The binding site on this ABM domain-containing protein from Aspergillus posed a problem of mixed chemistry. Leucine, methionine, phenylalanine and proline lay close to lysine and arginine, so a nanobody had to cover nonpolar surface while accommodating long, charged side chains. All structures, and all gains, losses and ties in binding, were computed rather than measured.

Target sequence: MSSDAIYNIVKLVPKPGKYDEVVEAFAALAKHIETHEPKTQIYFAIRPEGTDELIIVEKYTDAANLKEHALTQEFKNFSRRLAPCLAQPPEMKRSKFLTGFDGRSKI

Starting nanobody sequence: QLQLVESGGGLVQAGGSLRLSCTASGSTFRMGWFRQGPGKEREFVAVIEWDDGDTYYVDSVKGRFTISRDNAKNTLYLQMNSLKSEDTAVYYCAALSLDDDGMQFYWGKGTRVTVSS

In silico complex, binder last:
Amino acid sequence: MSSDAIYNIVKLVPKPGKYDEVVEAFAALAKHIETHEPKTQIYFAIRPEGTDELIIVEKYTDAANLKEHALTQEFKNFSRRLAPCLAQPPEMKRSKFLTGFDGRSKI
Amino acid sequence: QLQLVESGGGLVQAGGSLRLSCTASGSTFRMGWFRQGPGKEREFVAVIEWDDGDTYYVDSVKGRFTISRDNAKNTLYLQMNSLKSEDTAVYYCAALSLDDDGMQFYWGKGTRVTVSS
């Protein structure tokens, strides 16, 4: 079946006082993706308890989907807004599906 | 693994010019420059999209700096004109690339630019 899916785990560490700005930037991008990039299957952020970090979980249909997403003006805008807000470069963990499930079918 | 090799930093007088280079060992979708001045936070400088050549600059360098690329040499450039003391910083090359497993972000080690008045 499809083994082409691309998973990304991204850690963002905002500068002190910039946490809310990073969340707002991500929320705007995620809303755009949900509406306009239907091939992108997972795109959310979570906060590890006890931290001021964001962990972003992303799933793309395939490498072409990821490339299309990366080249959108909305992702460029997000990247520009984010760059002054981070205390360190983003950490990206490219991943492959191993086992389990990542969604349930719904009607 | 993508390797980024910067060069071109040095000492230059205010009003002068300098050209930074960054050679990538593989394909990229987006490359750019960041800088960190003494006692300052890292800041974005400029970015170029490798596919279509679109560019974007932070306001403080618009009209003075030009980001460009040479596809044949797989090299990114930053032409810095009308340099000011506030441009003193370590300049970092950065790249986004895609491989079979996903998108990856890479940094260079930086090249120092000192602008003397």

Residues were numbered sequentially along each chain, not by an antibody scheme. Each mutant carried one swap in the binder and was compared with the incumbent, the best design up to that point.

## Asp101Glu

Once Asp101Glu was introduced into the binder's third hypervariable loop (CDR3), the predicted interaction strengthened. Aspartate had only grazed target Arg94, and glutamate brushed both Arg94 and Ile6. The clearer changes lay elsewhere: binder Asp52 formed a salt bridge with target Lys76, while binder Phe29 and Leu96 settled against target Ala70 and Met92, respectively. The benefit may therefore have come from an adjusted overall fit. This mutant became the incumbent.

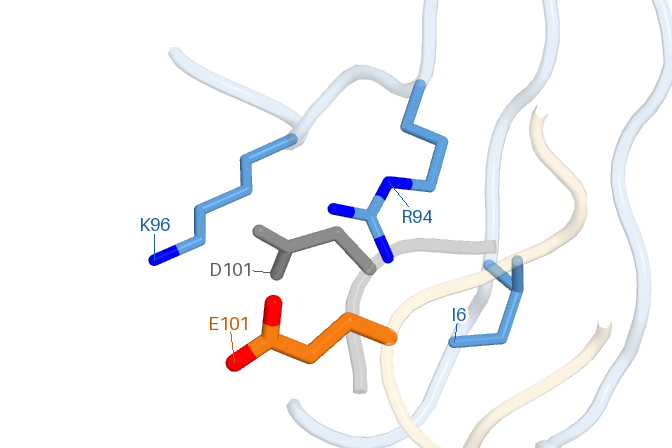
Asp101Glu, with the old side chain in gray, the new one in orange and target Ile6, Arg94 and Lys96 in blue. Dashes in these pictures mark polar contacts in a single prediction; only those that persist from model to model count as bonds in the text.

## Tyr56Leu

Benchmarked against the incumbent, the Tyr56Leu mutant ranked lower for predicted binding. At this position just beyond CDR2, both side chains rested on target Arg80. Despite new contacts elsewhere, binder Glu49 lost its salt bridge to Arg80, and binder Phe29 and Leu96 lost their recently gained packing. A flat ring may have suited the arginine better than a branched chain did.

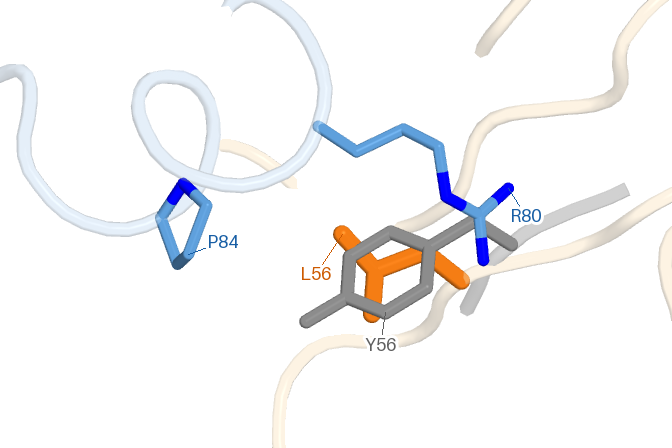
Tyr56Leu beside target Arg80 and Pro84.

## Tyr56Gln

With Tyr56Gln installed, the nanobody was predicted to be a far inferior binder. Tyrosine had lain against target Arg80, but the mutant could not be placed reliably on the target. A polar amide was apparently no substitute for the broad aromatic face.

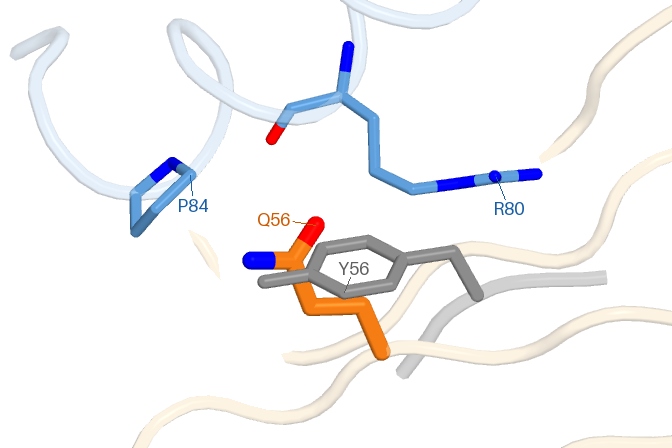
Tyr56Gln near target Arg80 and Pro84.

## Met103Val

The computed effect of Met103Val, in CDR3, was to weaken binding. Methionine had reached across target Leu66, Ala70, Phe75 and Met92, whereas valine kept only Leu66 and Met92. Binder Glu101 engaged target Arg94 more closely, but binder Leu96 came away from Met92. Valine was probably too short to fill this nonpolar patch between helix and strand.

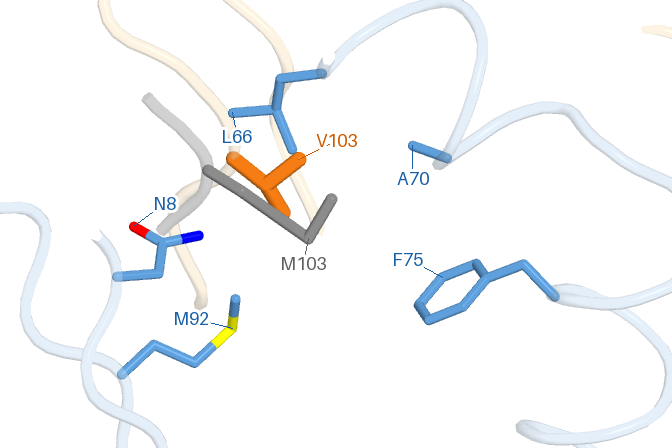
Met103Val among target Asn8, Leu66, Ala70, Phe75 and Met92.

## Gln104Ser

Gln104Ser left the nanobody binding about as well as before in the model. The CDR3 glutamine had leaned on target Arg94, and serine hydrogen-bonded to the same residue. One neutral, polar side chain seemed able to stand in for the other, and the incumbent was retained with Gln104.

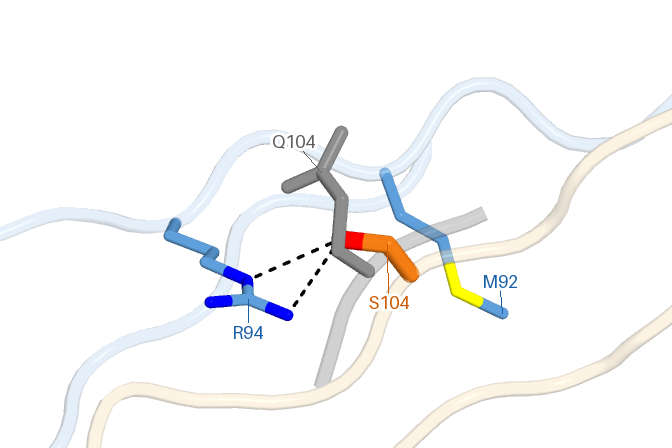
Gln104Ser beside target Met92 and Arg94.

## Asp52Gly

After Asp52Gly was made in CDR2, the predicted interaction weakened sharply. Aspartate had formed a salt bridge with target Lys76, and no dependable complex emerged with glycine. The missing negative charge was a likely cause, although added loop flexibility could have contributed.

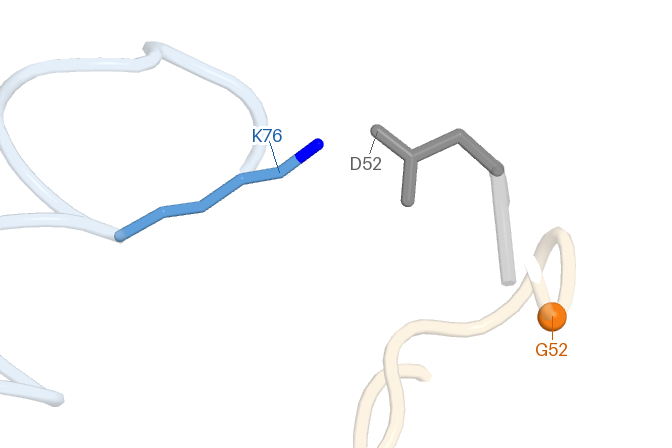
Asp52Gly, overlaid on the earlier design's pose, with target Lys76.

## Arg30Met

Set against the incumbent, Arg30Met ranked far lower for computed binding. The CDR1 arginine had contacted target Phe75 and hydrogen-bonded to Ser79, whereas the mutant's placement was uncertain. Methionine offered a long, flexible chain but no hydrogen-bond donor, which suggested that the polar, charged tip mattered.

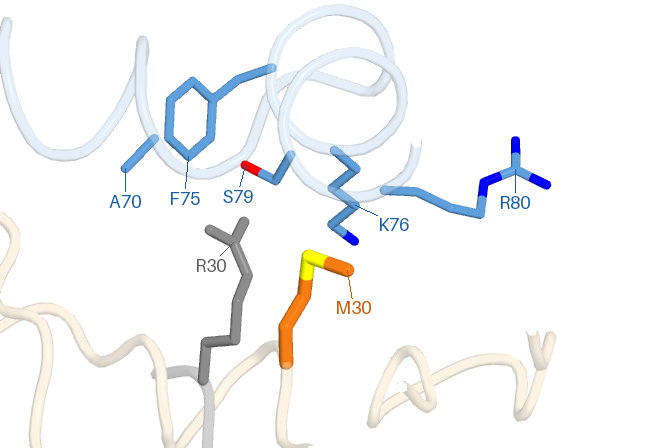
Arg30Met with target Ala70, Phe75, Lys76, Ser79 and Arg80.

## Gln104Lys

Carrying Gln104Lys, the nanobody was expected to be a much poorer binder. Glutamine had sat against target Arg94, and lysine yielded no trustworthy bound arrangement. Since neutral serine had been tolerated, repulsion between two positive charges was a more plausible explanation than the loss of glutamine itself.

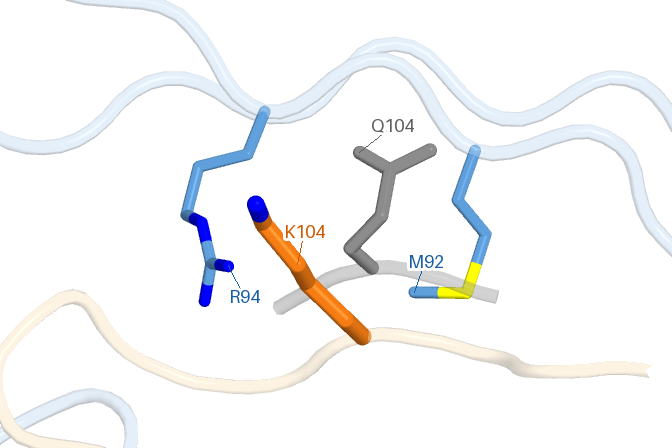
Gln104Lys near target Met92 and Arg94.

## Asp99Ile

The effect of Asp99Ile on predicted binding was to weaken it. The CDR3 aspartate had made a salt bridge with target Arg94, while isoleucine found no stable partner. Binder Asp100 gained a backbone hydrogen bond to Arg94, which apparently did not make up for the lost charge pair.

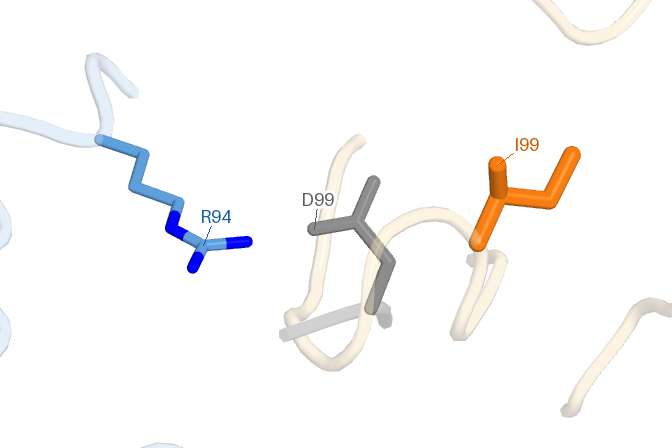
Asp99Ile with target Arg94.

## Tyr56Ile

Tyr56Ile made the nanobody bind far worse in the model. The tyrosine contact with target Arg80 gave way to a complex that could not be modelled with confidence. Together with the leucine result, this implied that hydrophobicity alone was insufficient here.

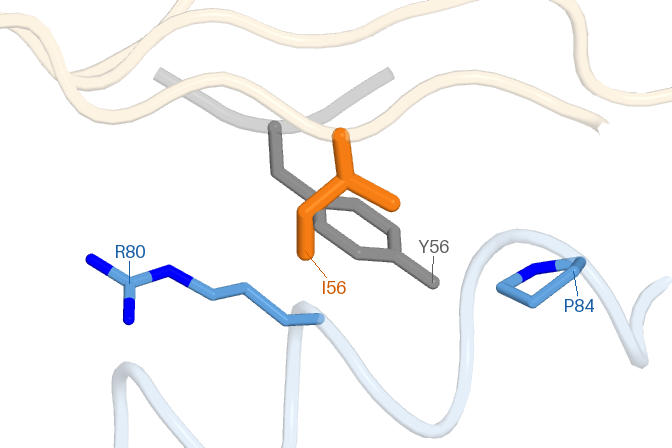
Tyr56Ile beside target Arg80 and Pro84.

## Arg30Lys

Once Arg30Lys was in place, the computed interaction grew stronger. Lysine preserved the hydrogen bond to target Ser79 but gave up arginine's packing against Phe75. Binder Tyr56 gained contact with Ser79, while binder Glu49 lost its salt bridge to target Arg80 and binder Phe105 parted from target Pro89.

These exchanges did not clearly account for the gain. Unlike methionine, however, lysine retained a charged donor, and its smaller tip may have fitted the helix more easily than arginine's. The swap was carried forward alongside Asp101Glu.

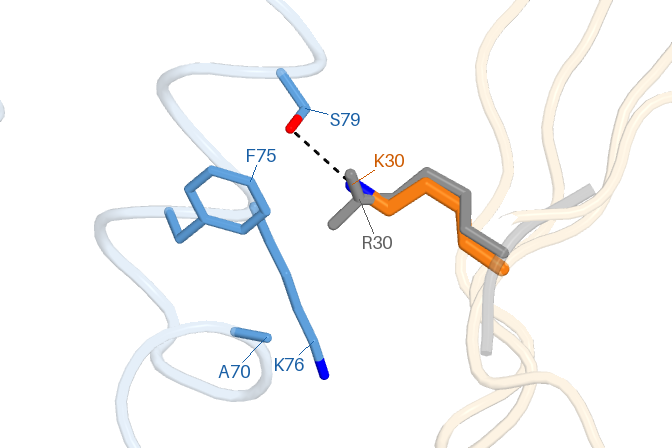
Arg30Lys with target Ala70, Phe75, Lys76 and Ser79.

## Tyr56Ser

Compared with the new incumbent, Tyr56Ser ranked far lower for predicted binding. Tyrosine now spanned target Ser79 and Arg80, and the serine mutant had no well-defined position on the target. Keeping a hydroxyl without the ring probably sacrificed both reach and packing surface.

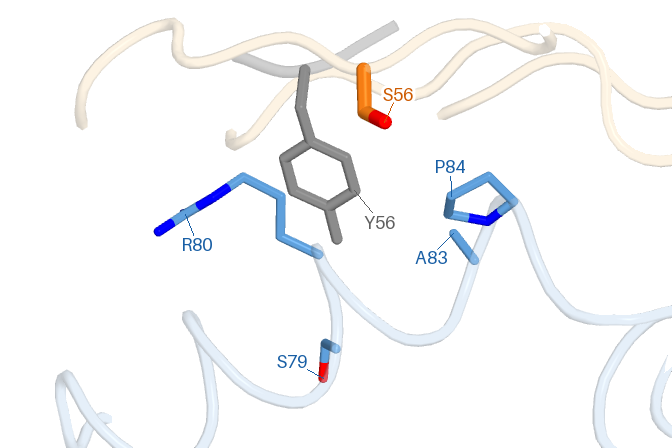
Tyr56Ser near target Ser79, Arg80, Ala83 and Pro84.

## Met103Leu

With Met103Leu installed, the design was modelled as a far weaker binder. Methionine had touched target Leu66, Ala70 and Met92 in this incumbent, but leucine gave no reliable complex. Because leucine is nonpolar and similar in size, the result pointed to shape: both branched replacements had fared worse than the flexible, unbranched chain.

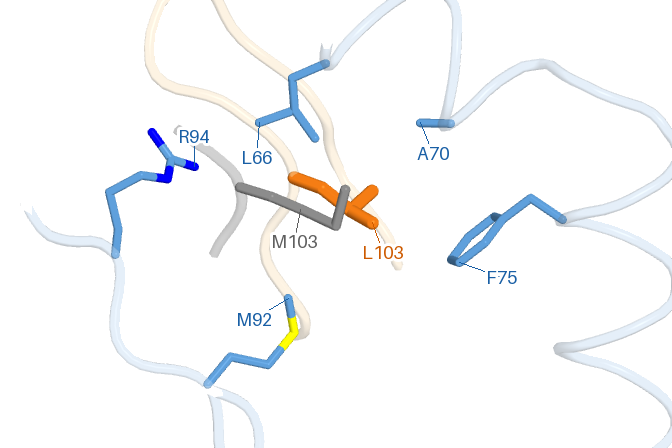
Met103Leu among target Leu66, Ala70, Phe75, Met92 and Arg94.

## Phe105Lys

What Phe105Lys did to predicted binding was weaken it greatly. Near the end of CDR3, phenylalanine had covered target Pro90 and Met92, and the mutant's binding mode was left unresolved. Lysine presumably removed that cover while bringing a charge to a nonpolar surface.

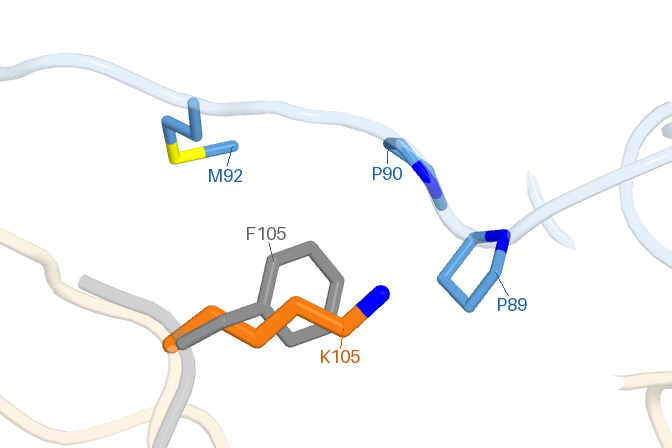
Phe105Lys, overlaid on the earlier design's pose, with target Pro89, Pro90 and Met92.

## Glu49Trp

Glu49Trp, in CDR2, made the nanobody bind much worse by computation. Glutamate had lain against target Lys76, and tryptophan extended over Lys76, Ser79 and Arg80. Binder Tyr56 exchanged its contact with target Ser79 for Pro84, and binder Arg42 left target Pro89. The wider local coverage was probably outweighed by displaced neighbors and the removal of an acid from a basic surface.

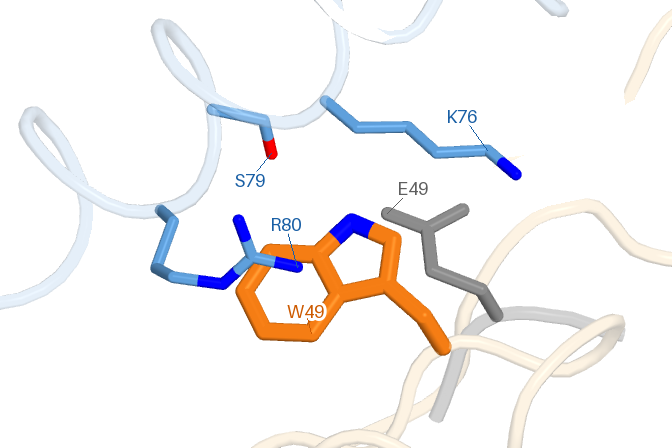
Glu49Trp beside target Lys76, Ser79 and Arg80.

## Leu98Gly

When Leu98Gly was introduced into CDR3, the predicted interaction strengthened greatly. Leucine had pressed against target Leu66 and Lys67, whereas glycine only skimmed Leu66. Binder Phe29 took up contact with both residues, and binder Leu96 reached target Phe75. Removing the side chain may have made room for these neighbors, or let the loop bend more favorably. This mutant became the incumbent.

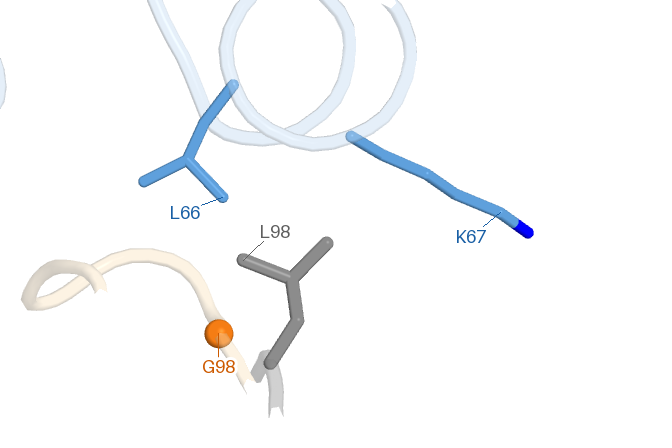
Leu98Gly near target Leu66 and Lys67.

## Phe29Gln

Benchmarked against that incumbent, Phe29Gln ranked far lower for modelled binding. The CDR1 ring had covered target Leu66, Lys67, Ala70 and Leu71, and glutamine produced no convincing placement. An amide was probably a poor match for this largely nonpolar helical face.

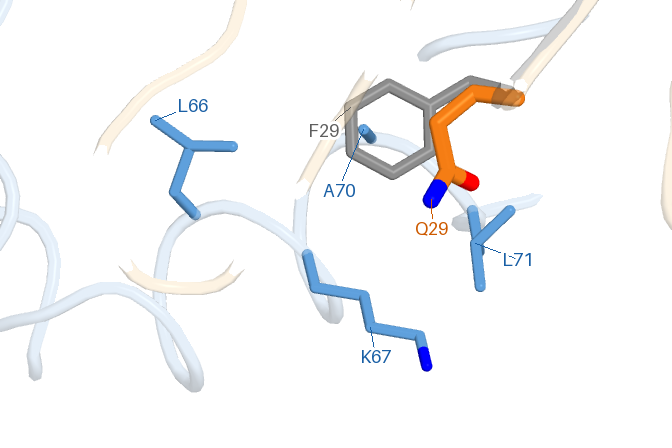
Phe29Gln, overlaid on the earlier design's pose, with target Leu66, Lys67, Ala70 and Leu71.

## Asp99Leu

Bearing Asp99Leu, the nanobody was predicted to be a far inferior binder. The salt bridge to target Arg94 was replaced by packing against Ala63, Leu66 and Lys67. Binder Phe44 gained target Pro84, but binder Phe29, Phe34 and Leu96 lost their respective contacts with target Leu66, Pro89 and Phe75. Like isoleucine, leucine removed the charge pair, and it may also have crowded the space vacated by binder Leu98.

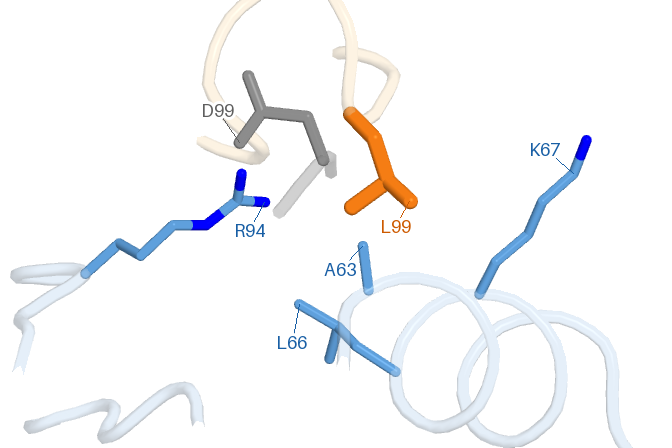
Asp99Leu with target Ala63, Leu66, Lys67 and Arg94.

## Asp52Gln

The computed effect of Asp52Gln was a large loss of binding. Aspartate had paired with target Lys76, and the mutant could not be positioned with any certainty. Glutamine can hydrogen-bond but, like glycine, is uncharged, which supported a role for the carboxylate.

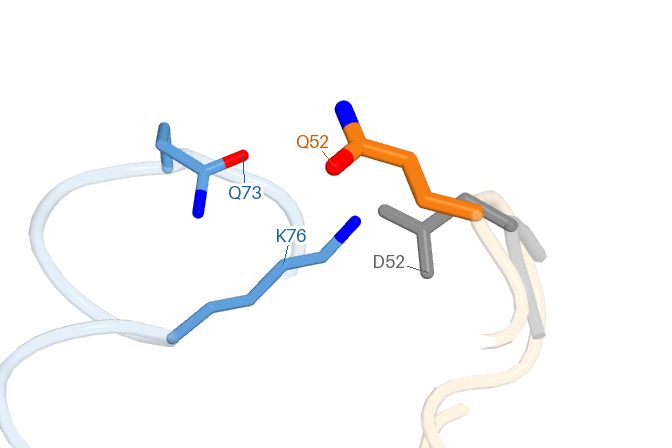
Asp52Gln, overlaid on the earlier design's pose, with target Gln73 and Lys76.

## The resulting design and the site's preferences

The best design combined Arg30Lys, Leu98Gly and Asp101Glu. It ranked far above the starting nanobody for predicted binding, and its interface was modelled with confidence.

Final nanobody sequence: QLQLVESGGGLVQAGGSLRLSCTASGSTFKMGWFRQGPGKEREFVAVIEWDDGDTYYVDSVKGRFTISRDNAKNTLYLQMNSLKSEDTAVYYCAALSGDDEGMQFYWGKGTRVTVSS

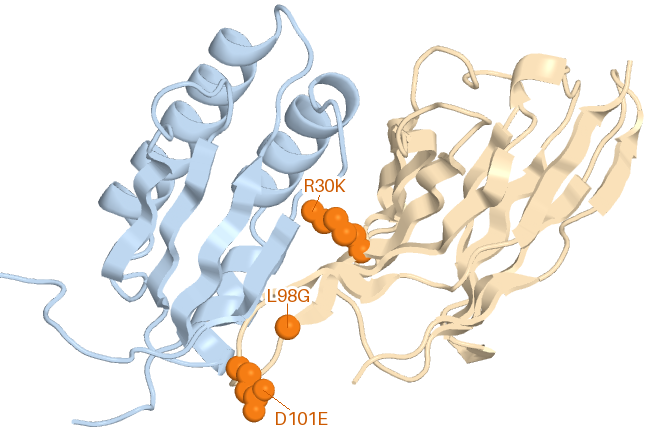
The whole final complex, with the target in pale blue, the binder in pale orange and the side chains that differ from the start as orange spheres.

The predictions favored acidic binder residues opposite the target's positive charges. Asp51 and Asp52 paired with target Lys76, Asp54 with target Arg80, and Asp99 and Glu101 with target Arg94. Binder position 30 did best with lysine donating a hydrogen bond to target Ser79, and position 104 accepted neutral glutamine or serine.

For packing, they favored binder Phe29 on the target helix from Leu66 to Leu71, Tyr56 on target Arg80, Phe105 on target Pro90 and Met92, and unbranched Met103 between target Leu66 and Met92. Glycine was preferred to leucine at binder position 98, apparently because it let other side chains close in.

The predictions disfavored neutralizing binder Asp52 or Asp99, replacing the rings at 29, 56 or 105, and branching the side chain at 103. They also argued against methionine at 30, tryptophan at 49 and lysine at 104. A side chain that touched more of the target was not favored when it cost a well-placed charge and disturbed its neighbors.